The target is a CBS domain-containing protein.

Target sequence: MYGNPPLVGDVMTRKVVALTPDAAFKDIVRAMRQWKVSALPVLEDGNKVVGIVSEADLLLKEQFRGGDPLRSLPRARSADEAPVPQPDRLSDLAKIGAVTAEELMTTPAVTVPENTPVAQAARIMAHARIKRLPVVGDNRTLLGIVSRSDLLRVFERNDEDIAQEIRHKVVAHLFPAPLEPIRVQVRDGVVHLTGRVRNTALVPVAAWLAYGVWGVVDVDCALTGPPRHQELDPGFAEEPTTRSGGAKNTV

Starting minibinder sequence: SLLNDEEARAAFEEQKARAVEPIKAAADDLGLSDEKKREGVKGAIRILERRFEENKEYFRKEYSAQ

This is the structural model for those sequences.
Amino acid sequence: MYGNPPLVGDVMTRKVVALTPDAAFKDIVRAMRQWKVSALPVLEDGNKVVGIVSEADLLLKEQFRGGDPLRSLPRARSADEAPVPQPDRLSDLAKIGAVTAEELMTTPAVTVPENTPVAQAARIMAHARIKRLPVVGDNRTLLGIVSRSDLLRVFERNDEDIAQEIRHKVVAHLFPAPLEPIRVQVRDGVVHLTGRVRNTALVPVAAWLAYGVWGVVDVDCALTGPPRHQELDPGFAEEPTTRSGGAKNTV
Amino acid sequence: SLLNDEEARAAFEEQKARAVEPIKAAADDLGLSDEKKREGVKGAIRILERRFEENKEYFRKEYSAQ
């Protein structure tokens, strides 16, 4: 069957807000708030994913800075006496006060290729406890990003919308003149096809096409074809053929 | 009269050819890539070939009556 489960490339956001390695802490926070995202990829040379900065990375830094009562710092008692940074202390101050995306990011970034099934991406995100997963191509080039909500949107389709798409795009093309009306019923993403068609060779094709509709979890295809006259031979029927419907079998 | 194997094959090839366009039309409406469309047609053809081989006698009778 063709794209049975949807792939991350099918649902990912392609226009991605990202950070340069030198992005400052405040700019990172501002970007997350402005774009309402929980994580931002860090790109080297404008396209290569080298890390990711998450809310967890930022909160860990803030928690550590604000919640360490055992850390005794010399207290500059006036702005006039702001300490002149020494080489060692400048490095310490730069780490504390001017943290960049490169210094904050989680490395290596957990990423997936675009042909990764959505279900697998969801498992990776759950295991790694991440909310946004960069999608990369060759040489870790950023292709997009997928969130847990993006992955769950594959299952947000209301069942009637799925059913209408299958009716119009699959059933109408393959079975325009059925012997008995074709019913498409969808319940929790499971597609049920019933009815009687003229060309049973197309039945597996219909199931295969329906299976590829995003939001479809499974296909239960119960389409049937014309009655087979050959299966009514006298030996099989256990009855004499005196019901003479055989005259109606001649053309 | 019954079709010989060559005539039955020819009738089947015509039926197979007629099935291709509905499959392509469905695939186009669904937005499948060219690769997926080719896979679908190829798979459908393989299924039709298997059905023909399994039901050769039925096909001969059906097309003889037409």

Every structure and binding effect described here was predicted by computation, not measured.

## Round 1: A26->S + K36->F

As a result of the binder swaps A26->S + K36->F, much of the predicted affinity was lost. In the starting design, the first parent, A26 on helix 1 rested against target H173, while K36 on helix 2 only grazed target G3 and W208. The variant could not be placed reliably, so contacts could not tell whether the added hydroxyl or the aromatic ring was responsible.

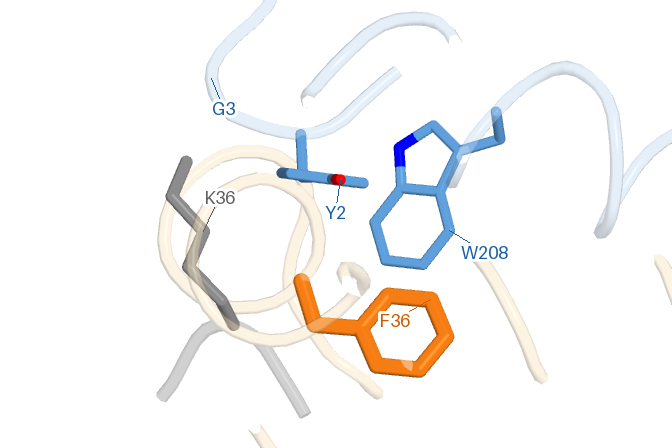
K36->F overlaid on the parent's pose, with the old side chain gray, the new one orange and target Y2, G3 and W208 blue. Here and below, any dashes link polar atoms that lie close in one sampled model; the description keeps to bonds found in a majority of the models.

## Round 2: I23->Q + K36->I

The I23->Q + K36->I variant's predicted binding fell far short of the parent's. Binder I23 had lain against target L202 and V205, and no dependable pose emerged after the swaps. A polar amide plausibly suited that hydrophobic patch poorly, although the swap at binder position 36 may also have contributed.

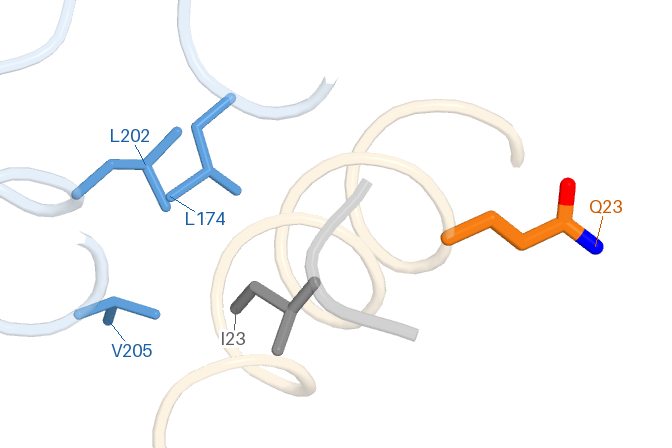
I23->Q overlaid on the parent's pose, near target L174, L202 and V205.

## Round 3: P22->H + I23->Y

Under P22->H + I23->Y, modelled affinity went down sharply. These helix 1 neighbours had covered hydrophobic residues, P22 meeting target L174 and I23 meeting target L202 and V205. Two larger, partly polar rings may have been hard to accommodate there, but the variant's placement was too uncertain to confirm it.

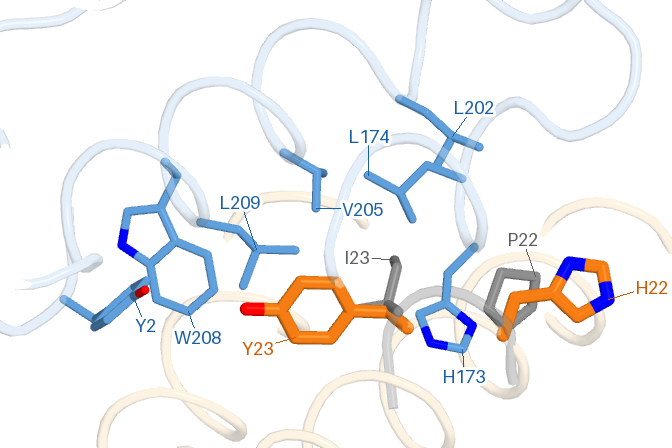
P22->H + I23->Y overlaid on the parent's pose, with target residues including H173, L174, L202 and V205.

## Round 4: A25->T + R51->P

A25->T + R51->P brought a large loss of predicted affinity. Binder A25 had touched target H173, and binder R51 had leaned on target A201. The variant had no trustworthy pose. Proline lacks the backbone NH that a helix uses for hydrogen bonding, so it may have disturbed helix 2, though neither swap was tested alone.

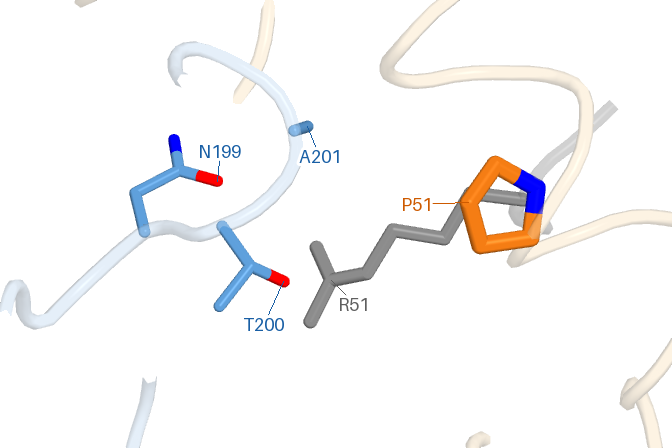
R51->P overlaid on the parent's pose, beside target N199, T200 and A201.

## Round 5: D29->N

The D29->N variant greatly underperformed the parent in computed binding. On helix 1, D29 had sat against target K169 and H173, with a backbone hydrogen bond to the former and another hydrogen bond to the latter. Asparagine is nearly the same size, yet it left no convincing pose. This suggested that the carboxylate mattered, perhaps as a hydrogen bond acceptor for the histidine and a negative charge near the lysine.

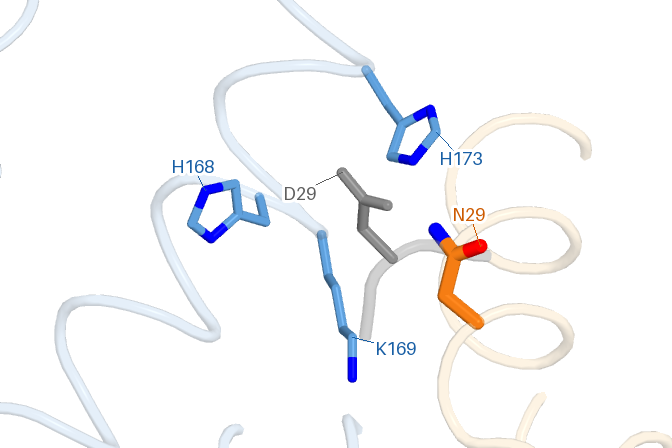
D29->N with target H168, K169 and H173.

## Round 6: Q15->E

Under Q15->E, predicted affinity for the target went up. Q15 on helix 1 had only brushed N199 in a target loop, whereas glutamate formed a hydrogen bond with it. The binder also shifted, and its R51 gained a hydrogen bond to target T200. The benefit may have come from securing this stretch of the target from both helices. This variant became the parent.

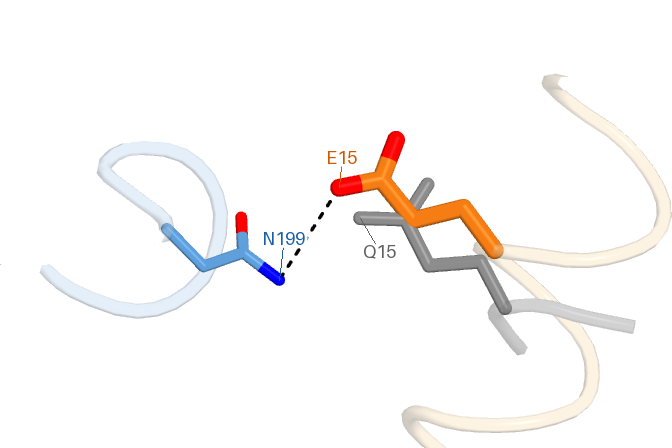
Q15->E beside target N199.

## Round 7: A26->E

As a result of A26->E, expected affinity dropped steeply from that of the new parent. The small methyl group of binder A26 had fitted against target H173, and with glutamate no reliable complex was obtained. The likeliest reading was that helix 1 ran too close to the target here to admit a long, charged side chain.

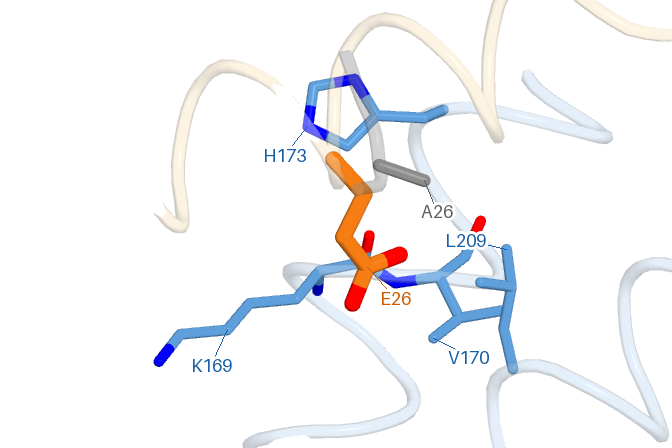
A26->E overlaid on the parent's pose, among target K169, V170, H173 and L209.

## Round 8: L32->T + N55->I

The L32->T + N55->I variant trailed far behind the parent in predicted binding. Both positions lay in binder loops, L32 lightly touching target N4 and W208, and N55 resting on target P234. The swaps made one site more polar and the other more hydrophobic. With no credible pose for the variant, these modest contacts did not explain so large a loss.

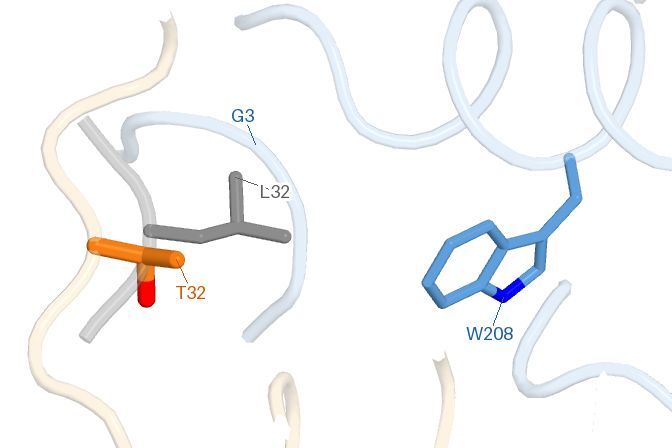
L32->T overlaid on the parent's pose, near target G3 and W208.

## Round 9: D29->E + K36->Y

Under D29->E + K36->Y, computed affinity went down heavily. Binder E29 stayed against target K169 and H173 and made a backbone hydrogen bond to K169, but lacked the aspartate's hydrogen bond to H173. Binder Y36 reached target P5, while binder I23 left target L202. Keeping the charge at position 29 was not enough in this pair, possibly because the longer side chain misplaced the carboxylate.

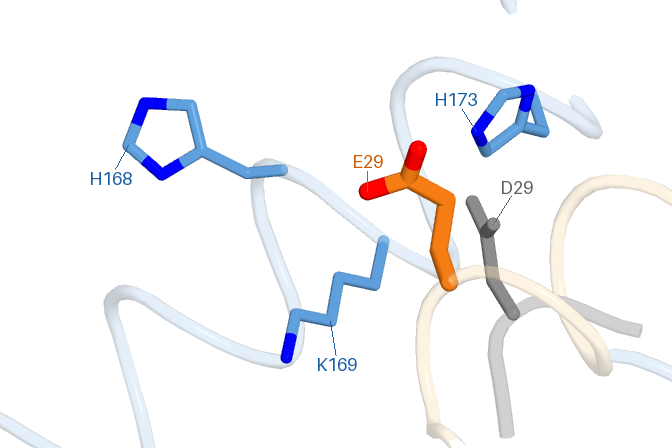
D29->E with target H168, K169 and H173.

## Round 10: D29->L + R50->K

D29->L + R50->K cost a great deal of predicted affinity. Leucine still met target K169 and H173, with a backbone hydrogen bond to K169, but its side chain could not hydrogen bond to the histidine. On helix 2, R50 had skimmed target E238 and E239, whereas lysine made no lasting contact. The binder moved, separating its A26 from target H173 and its L30 from target V170, which suggested a poorer seat for helix 1.

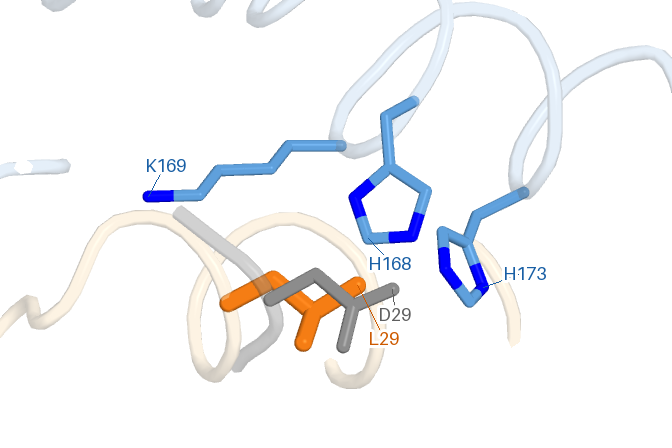
D29->L with target H168, K169 and H173.

## Round 11: L30->V + I47->H

The L30->V + I47->H variant's modelled binding was far weaker than the parent's. L30 on helix 1 had nestled among target K169, V170 and L209; in a shifted pose, valine met target G212 and V213 instead. Binder D29 also stopped packing against target H173. On helix 2, H47 kept the contact with target P204 and added A201. Valine may have been too short for the leucine's site, although the histidine could share the blame.

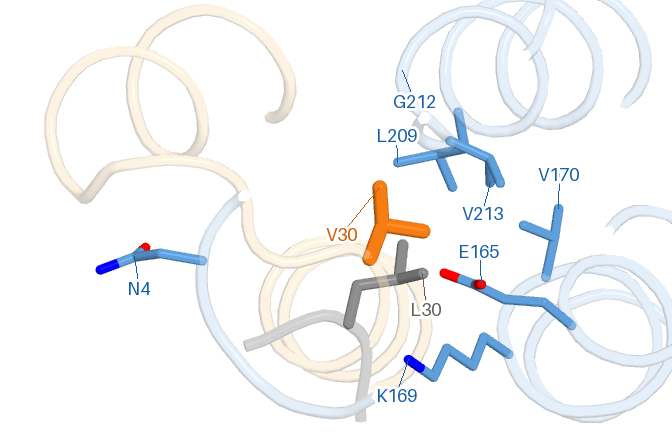
L30->V with target residues including K169, V170, L209, G212 and V213.

## Round 12: A26->Q + K61->R

Under A26->Q + K61->R, predicted affinity fell a long way. Binder A26 had adjoined target H173, and K61 on helix 3 had lain against target L232. The variant settled into no clear pose. Serine, glutamate and glutamine at position 26 had now all accompanied large losses, consistent with a need for a small nonpolar residue, though only glutamate was tested alone.

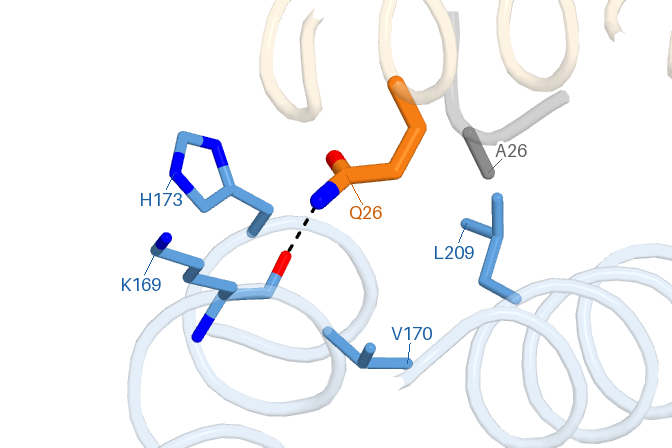
A26->Q among target K169, V170, H173 and L209.

## Round 13: D29->L + G31->H

As a result of D29->L + G31->H, computed affinity was greatly reduced. Binder L29 again made a backbone hydrogen bond to target K169 but no hydrogen bond to H173. In the adjoining binder loop, H31 reached target N4 and P5, where glycine had had no stable partner. The pose changed, taking binder A25 and A26 off target H173 and breaking the bond between binder R51 and target T200. The new loop contacts apparently could not compensate.

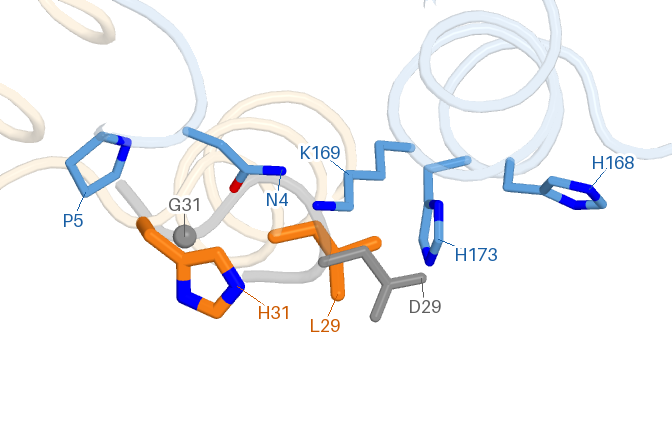
D29->L + G31->H with target N4, P5, H168, K169 and H173.

## Round 14: G31->M + Y58->V

The G31->M + Y58->V variant underperformed the parent by a wide margin in predicted binding. Y58 on helix 3 had spread across target H229, L232, D233 and P234, while binder G31 had no regular contact. No reliable pose remained. Valine may have covered too little of that surface, or the binder loop may have needed glycine's flexibility.

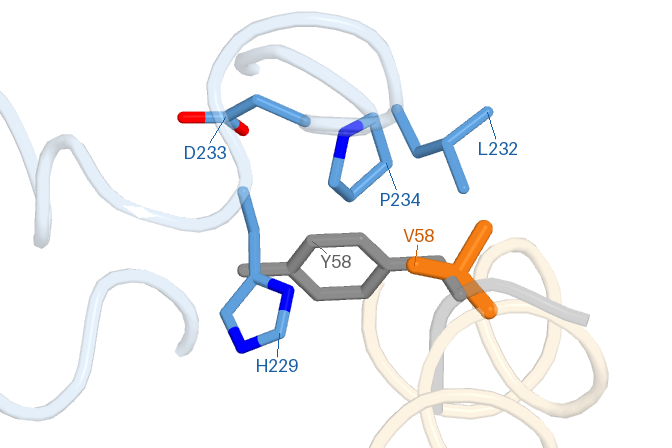
Y58->V overlaid on the parent's pose, beside target H229, L232, D233 and P234.

## Round 15: A19->N + R51->D

Under A19->N + R51->D, expected affinity rose. A19 on helix 1 had scarcely reached target L202, whereas asparagine hydrogen bonded to target N199. On helix 2, R51's hydrogen bonds to target T200 and the backbone of target G235 gave way to a salt bridge between D51 and target R228. The binder shifted, bringing its P22 against target L174. Pairing opposite charges plausibly helped, but neither swap was isolated. Both were carried into the new parent, alongside E15.

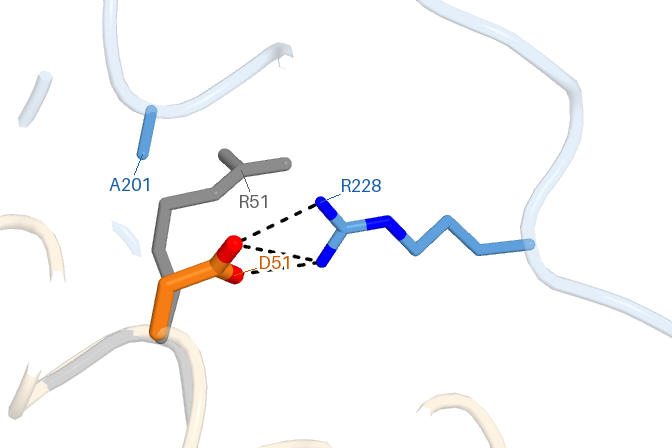
R51->D near target A201 and R228, with the old binder overlaid on the new pose.

## Round 16: A25->T + N55->E

As a result of A25->T + N55->E, predicted affinity declined. Threonine preserved the contact with target H173. Binder N55 had only grazed target R228, whereas E55 formed a salt bridge with it, lay against target H229 and hydrogen bonded to that residue's backbone.

In the altered pose, binder E15 also paired with R228, and binder N19 and L32 met target L202 and G3, respectively. However, binder D51 lost its salt bridge to R228, binder Y58 left the same arginine, and binder I47 left target A201. The acidic residues may have competed for one partner, so that new contacts displaced useful ones.

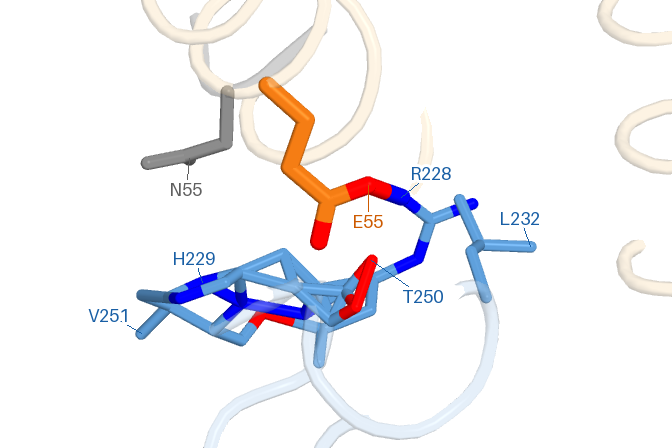
N55->E with target residues including R228, H229 and L232, the old binder overlaid on the new pose.

## Round 17: P22->N + K36->T

The P22->N + K36->T variant's predicted binding far outperformed the parent's. Binder P22 had rested on target L174, while asparagine only brushed target H173. Binder K36 had hydrogen bonded to target N4, while threonine lightly touched target N4, D10 and W208.

The binder repositioned, bringing its N19, A44 and D51 against target L202, V205 and R228, respectively. It gave up N19's hydrogen bond to target N199, I23's contact with target L202 and L48's with target A201. Contacts at the swapped positions did not explain the gain. Removing a proline may have relaxed helix 1, but its effect could not be separated from the threonine's. Both swaps were kept.

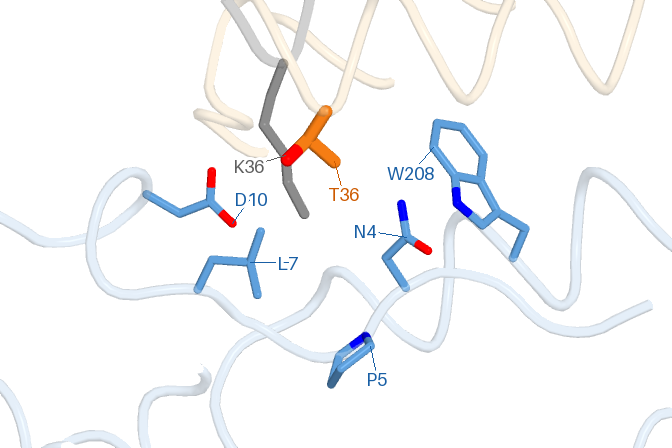
K36->T with target N4, P5, L7, D10 and W208.

## The resulting design

The best design overall came from round 17 and carried Q15->E + A19->N + P22->N + K36->T + R51->D. It ranked far above the start in predicted binding, and its interface was modelled with confidence.

Final sequence: SLLNDEEARAAFEEEKARNVENIKAAADDLGLSDETKREGVKGAIRILERDFEENKEYFRKEYSAQ

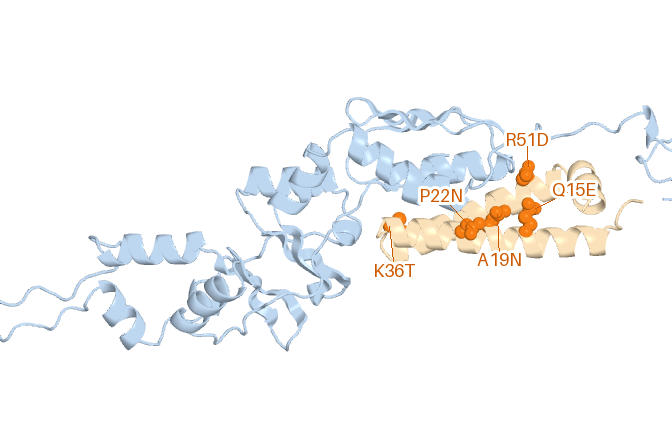
The whole final complex, with the target pale blue, the binder pale orange and side chains that differ from the start as orange spheres.

## What this target wants from a binder

The predictions favored a closely fitted helix 1, with hydrophobic I23 on target V205, small A25 and A26 against target H173, and L30 among target E165, K169, V170 and L209. They preferred aspartate at binder position 29, hydrogen bonded to target H173; every variant with asparagine, glutamate or leucine there ranked far lower.

Around this core, the best model placed nonpolar binder residues on nonpolar surfaces: L32 on target W208 and G212, A44 on target V205, and I47 on target A201 and P204. Binder N19 lay against target L202, and binder S33 made a backbone hydrogen bond to target D10. Target R228 provided another anchor, forming a salt bridge with binder D51 and contacting the binder's neutral N55 and aromatic Y58. Binder E15 was favored on its own, and N22 and T36 as a pair, although none was a main contact in the final complex.

The predictions argued against larger or polar residues at binder position 26 and against replacing D29. Less directly, because the swaps came in pairs, they disfavored polar or aromatic residues at binder position 23, shorter side chains at 30 and 58, proline within helix 2, and an additional acid at 55 beside target R228.